# Substitutions in a minibinder against a Nocardia DUF222 protein

The target is a DUF222 domain-containing protein from Nocardia mangyaensis, or possibly one domain of it.

Target sequence: MLRSAPEQHAATVAGQLRLGSGFATAERPDIIERLSSLDNALAAFLSDAVELELSMKDRDRPGQATTLQCWLTGWPRLVSTSSHQALTASLVEVRDDLRRQLDDVKSRNAPQRNRQTL

Starting binder, 81 residues: PERAAELVEEIFKNAGDPKKVFELGLKLMEEVKKLSVEEAKAIYEYMRDNIPEKAKDHPEGKDLAFYFALEIKKIIREKSQ

Backbone model:
């Protein structure tokens, strides 16, 4: 087996996501599946340039809020929040909001000369 | 690698003080530059995996901690060239 050359991997939900408050480790596979359409938006970024965290406060209580955060090298943190009580709907909302923000980052980088890792 | 690990722990301990986190993060980057690729990866993974719990109550400190985790990944990439 050949040793790997220096790896330049596209970012994916599975590679970048860490679960914060409100989620159990056992839920990770289902959460990754539900967020997986983000992989299309993340594909423009190297894995080394992206961190993702999903957290939820007050789960199953009236103040429940889901937050998906994305750190991109060279950009202010991207934040998506949902107050939807249903878990699946809250994940769809933050997923779609973050996708929109990532698309905006990509369109603003179209003439970027040196920012290929975003 | 012991000094870099101590700096990560100090970042977590001081997560409520973003100015202190920033100062510690700069020092952490300098220490990580001295490490082997494997040692630097271990520091990054430890930091990345513990930020959500250790900084959960301090949004600004968490933001900075993840910022420095990304900077360490960049250093690791440079070492791997």
């Amino acid at each position: 087996m050949l040793r790997s050359a220096p790896e330049q991997h596209a970012a994916t939900v599975a590679g970048q996501l860490r679960l914060g408050s409100g989620f159990a480790t056992a839920e990770r596979p289902d959460i990754i599946e539900r967020l997986s359409s983000l992989d299309n938006a993340l594909a423009a970024f190297l894995s080394d340039a992206v961190e993702l965290e999903l957290s939820m406060k007050d789960r199953d209580r009236p103040g429940q809020a889901t937050t998906l955060q994305c750190w991109l090298t060279g950009w202010p943190r991207l934040v998506s929040t949902s107050s939807h009580q249903a878990l699946t709907a809250s994940l769809v909302e933050v997923r779609d909001d973050l996708r929109r923000q990532l698309d905006d980052v990509k369109s603003r980088n179209a003439p970027q000369r040196n920012r290929q890792t975003l | 690698p012991e000094r870099a690990a101590e700096l990560v722990e100090e970042i977590f301990k001081n997560a409520g003080d973003p100015k202190k986190v920033f100062e510690l993060g700069l020092k952490l980057m300098e220490e990580v530059k001295k490490l082997s690729v494997e040692e630097a990866k271990a520091i990054y993974e430890y930091m990345r995996d513990n930020i959500p719990e250790k900084a959960k109550d301090h949004p600004e400190g968490k933001d900075l901690a993840f910022y420095f985790a990304l900077e360490i990944k960049k250093i690791i990439r440079e070492k791997s060239q």

The site centres on target strands carrying R18, A49, V50, E51, E53 and W71, bordered by S47, D48 and a loop containing R77. The binder meets it with helices 3 and 4. All structures and binding changes here are a model's predictions, not measurements.

## F66Y

Q: Binder F66, in helix 4, rests against target E51, E53 and W71. What happens when it becomes tyrosine?

A: Computed binding goes up sharply, and the variant becomes the current lead. Y66 keeps those contacts and adds a hydrogen bond to target E53. That bond probably outweighs the losses elsewhere: binder D63's packing against target R77, and binder R77's salt bridge to target D48.

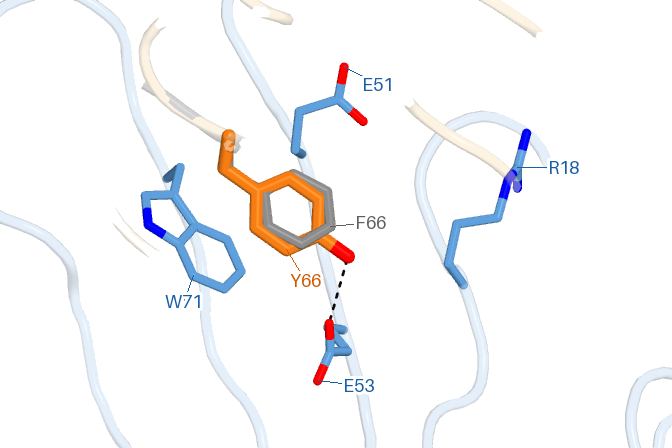
F66Y, with the old side chain in gray, the new one in orange, and target R18, E51, E53 and W71 in blue. Throughout, dashed lines are the polar contacts of just the one model drawn; the text follows the consensus of the predictions, so the two can differ.

## K62A

Q: Binder K62, in helix 4, touches target W71 and forms a salt bridge with target E53. How does alanine compare?

A: It brings a large predicted loss, and the model cannot place the binder reliably. Alanine has neither lysine's charge nor its reach, so it probably gives up both interactions.

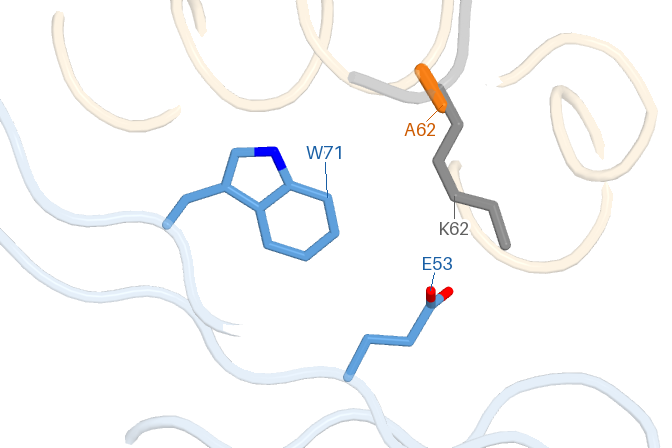
K62A beside target E53 and W71.

## D63I

Q: Binder D63, in helix 4, makes a hydrogen bond to target W71 and a salt bridge with target R77. What does isoleucine do here?

A: The variant is far less likely to bind, by the model, and has no dependable bound arrangement. The likely reason is that a hydrocarbon side chain can supply neither polar interaction.

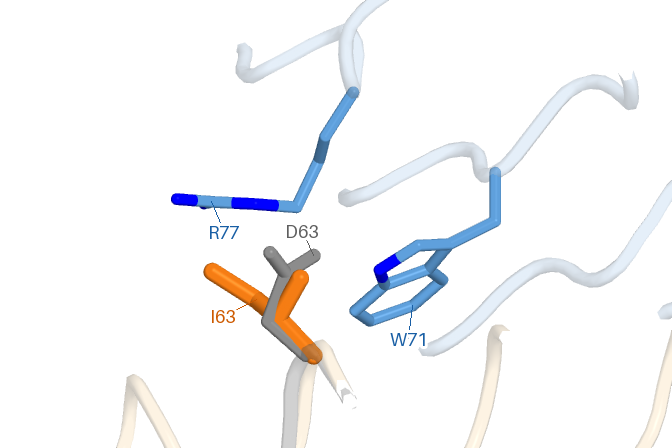
D63I laid onto the earlier design's pose, with target W71 and R77.

## I51V

Q: Binder I51, in helix 3, has no consistent contact with the target. What follows from shortening it to valine?

A: Computed binding goes down. V51 also makes no lasting target contact, and binder R77 regains its salt bridge to target D48. These contacts do not explain the loss.

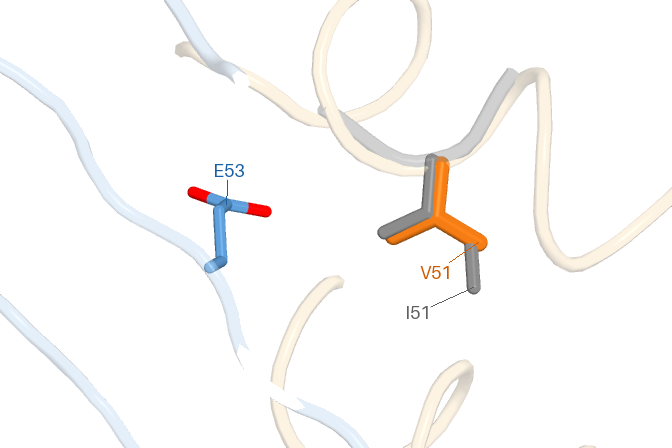
I51V shown with target E53.

## Y66P

Q: Binder Y66 lies against target E51, E53 and W71, with a hydrogen bond to E53. How does proline fare in its place?

A: The predicted loss is large, and the binder's placement becomes uncertain. Proline removes both the aromatic ring and its hydroxyl. Lacking a backbone NH, it may also distort helix 4.

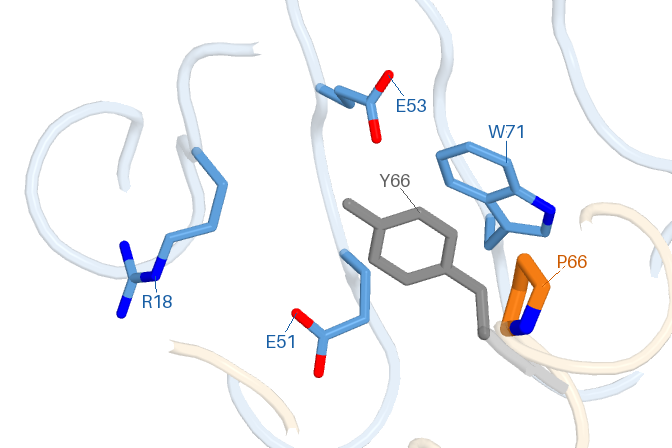
Y66P laid onto the earlier design's pose, with target R18, E51, E53 and W71.

## L70K

Q: Binder L70, in helix 4, nestles among target A49, V50, E51 and W71. What if it becomes lysine?

A: Computed binding falls steeply, with no convincing docked structure. Although acidic target residues lie nearby, this spot probably suits a nonpolar side chain, and partly burying a charge would be costly.

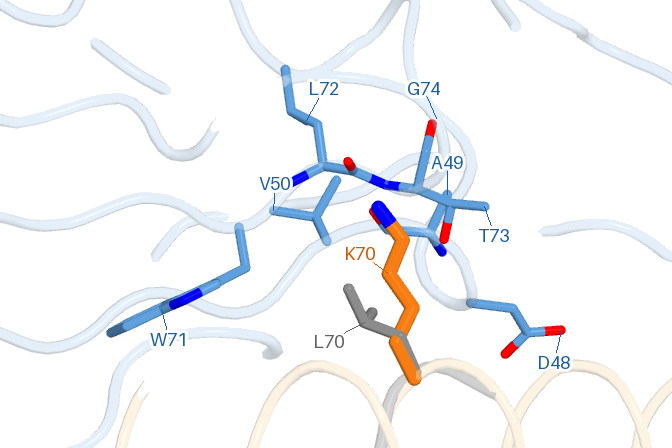
L70K laid onto the earlier design's pose, near target D48, A49, V50, W71 and L72.

## G16D

Q: Binder G16 sits in a loop and makes no regular target contact. What is the effect of aspartate?

A: This variant is less likely to bind, by the model. D16 does not engage the target either, so the contacts offer no explanation. Glycine may allow a loop shape that is harder for aspartate to adopt.

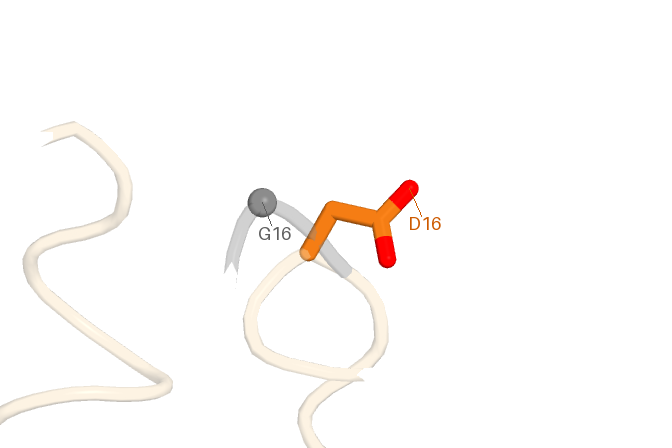
G16D, with no target residue close enough to be drawn.

## K73R

Q: Binder K73, in helix 4, hydrogen-bonds to the backbone of target S47 and V50, touches target D48 and forms a salt bridge with target E51. How does arginine compare?

A: There is a large predicted loss, and the model settles on no reliable pose. The charge is unchanged, so shape is the likely cause. Lysine's compact ammonium group may fit among these oxygen atoms where arginine's broad, flat tip cannot.

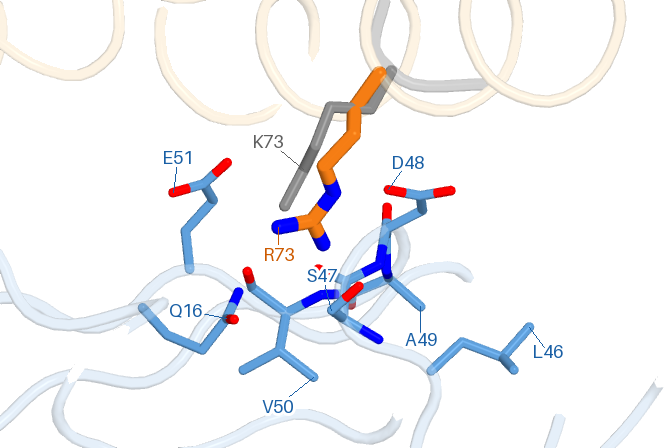
K73R laid onto the earlier design's pose, near target S47, D48, V50 and E51.

## R48S

Q: Binder R48, in helix 3, lies against another arginine, target R18. What happens with serine at this binder position?

A: The result is a predicted gain, and R48S joins F66Y in the current lead. The pose shifts, and S48 hydrogen-bonds to target R18, including through a backbone contact. Binder Y44 also gains a hydrogen bond to target R18, while binder R77 pairs with target D48. Replacing repulsion between positive charges with hydrogen bonding is the likely benefit.

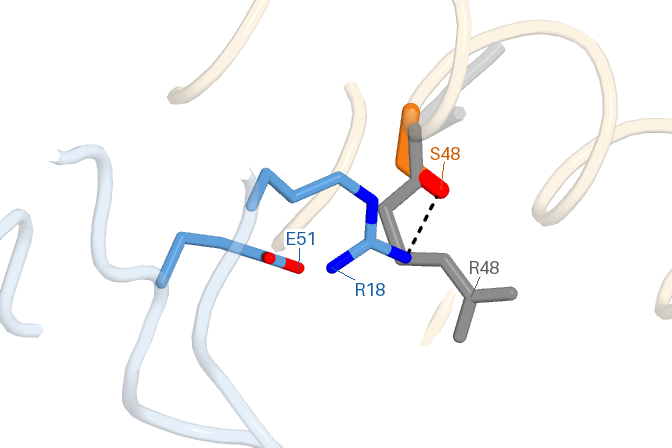
R48S beside target R18 and E51.

## L70A

Q: Binder L70 still contacts target A49, V50, E51 and W71. What does alanine do there?

A: By the model, the variant is much less likely to bind, and its position on the target is unresolved. Alanine is nonpolar and suits helices, but is probably too small to fill the space leucine occupies.

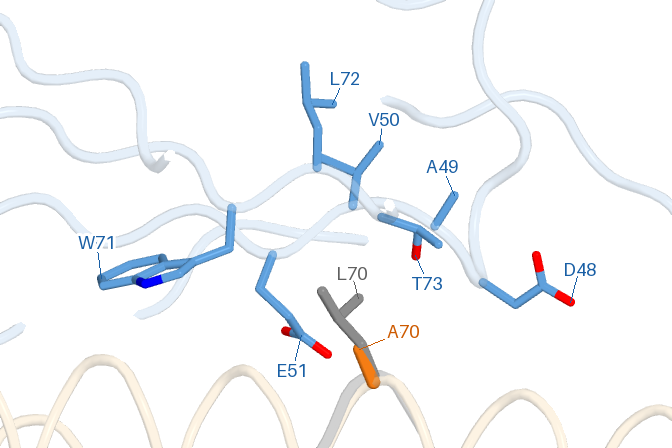
L70A laid onto the earlier design's pose, near target A49, V50, E51 and W71.

## E2S

Q: Binder E2, in a loop at the N-terminus, has no persistent target contact. How does serine fare?

A: Computed binding goes up, so the current lead now carries E2S, R48S and F66Y. S2 makes no steady contact either, though binder R77 now packs against target D48. The contacts do not show how the substitution produces this gain.

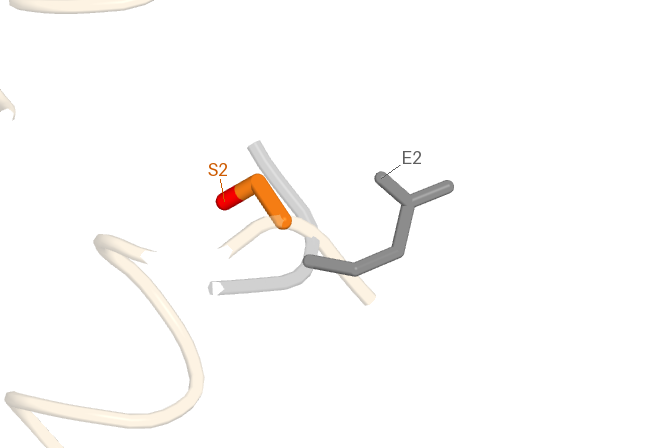
E2S, with no target residue near enough to appear.

## F22L

Q: Binder F22, in helix 2, does not consistently touch the target. What follows when it becomes leucine?

A: Predicted binding stays about level, and the current lead keeps F22. L22 also makes no regular target contact, and either hydrophobic side chain seems acceptable here.

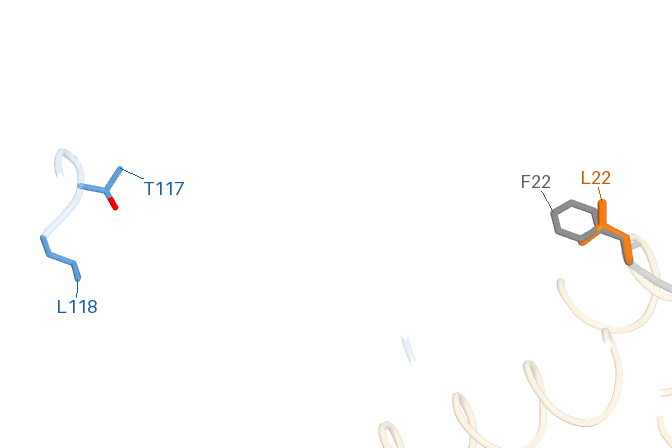
F22L shown with target T117 and L118.

## Y66L

Q: Binder Y66 sets its ring against target E51, E53 and W71 and hydrogen-bonds to E53. What if it becomes leucine?

A: Computed binding drops sharply, and no trustworthy pose emerges. Leucine offers neither a flat ring nor a hydroxyl, which suggests that hydrophobic bulk alone is not enough here.

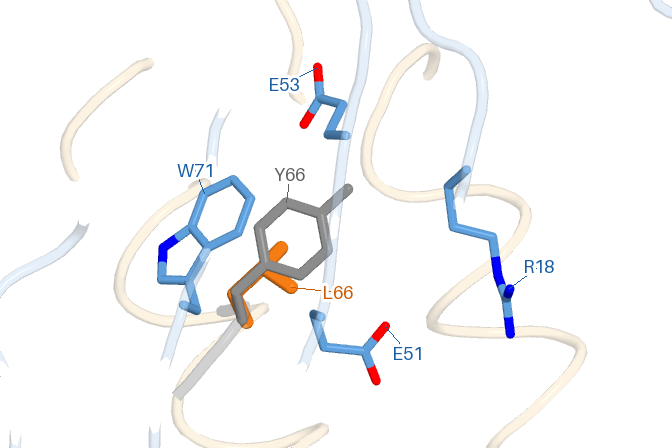
Y66L with target R18, E51, E53 and W71.

## Y67I

Q: In the current lead, binder Y67 in helix 4 leans on target W71 and hydrogen-bonds to the backbone of target W75 and R77. How does isoleucine compare?

A: The variant is about as likely to bind, by the model, and is not carried forward. I67 only grazes target W71, the hydrogen bonds disappear, and binder K62 also loses contact with W71. These interactions apparently add little, perhaps because water can satisfy the target loop's backbone equally well.

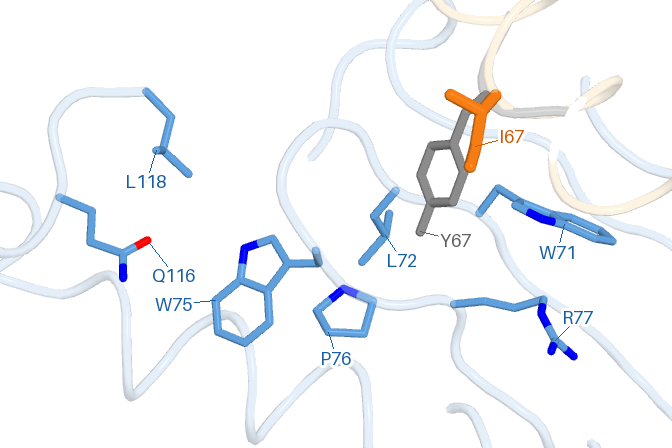
Y67I near target W71, L72, W75, P76 and R77.

## Y66F

Q: Binder Y66 contacts target E51, E53 and W71, with its hydroxyl bonded to E53. With E2S and R48S in place, what does a return to phenylalanine do?

A: It causes a large predicted loss. F66 touches the same residues plus target R18, but lacks the hydrogen bond. Binder K62 and Y67 lose their packing against target W71, and Y67 loses its bond to the backbone of target W75. The substitution removes only the hydroxyl, which may therefore steady neighbouring contacts as well as making its own.

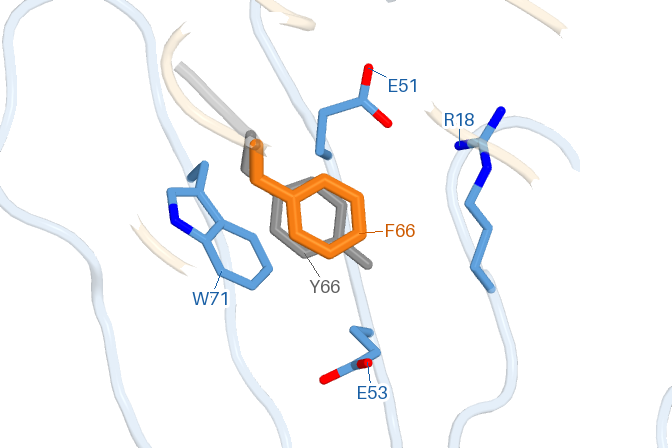
Y66F with target R18, E51, E53 and W71.

## D63L

Q: Binder D63 still has its hydrogen bond to target W71 and salt bridge with target R77. What is the effect of leucine?

A: Computed binding goes down by a wide margin. L63 touches both target residues but makes neither polar interaction. As with isoleucine, a nonpolar side chain appears unable to stand in for the carboxylate.

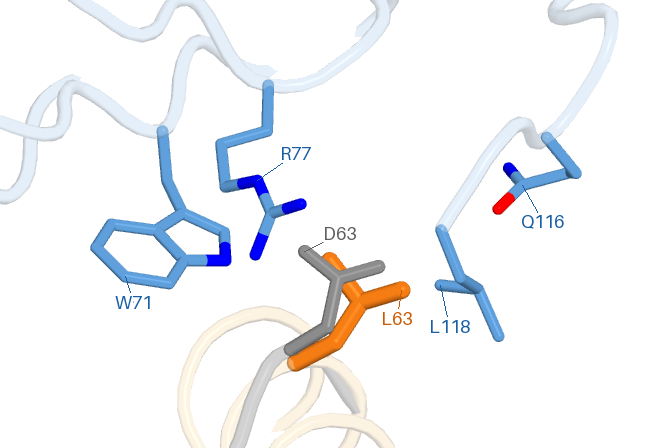
D63L with target W71, R77, Q116 and L118.

## The design with E2S, R48S and F66Y

The best design overall carries these three substitutions. By the model, it is far more likely to bind than the starting design, and its interface is predicted with confidence.

Final sequence: PSRAAELVEEIFKNAGDPKKVFELGLKLMEEVKKLSVEEAKAIYEYMSDNIPEKAKDHPEGKDLAYYFALEIKKIIREKSQ

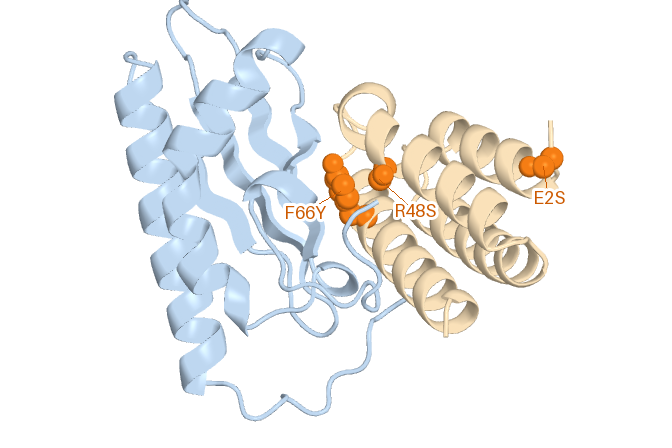
The whole final complex, with the target in pale blue, the binder in pale orange, and the side chains changed by E2S, R48S and F66Y as orange spheres.

## What this target wants from a binder

The predictions favor an interface carried by binder helix 4. At position 66 they prefer tyrosine, with its ring against target W71 and its hydroxyl bonded to target E53. Around it, they favor binder K62 opposite target E53, binder D63 reaching target W71 and R77, and a bulky nonpolar leucine at binder position 70. At binder position 73, lysine suits the target's backbone oxygens and E51 far better than arginine in the model.

In helix 3, the predictions favor small, polar serine over arginine at binder position 48, facing target R18. Away from the interface, they prefer binder S2, G16 and I51 to the alternatives tried, for reasons the contacts leave open. Binder positions 22 and 67 tolerate leucine and isoleucine respectively.

The model's results argue against replacing the charged side chains at binder positions 62 and 63 with nonpolar ones, removing the hydroxyl at 66, shrinking or charging 70, and setting a positive charge against target R18.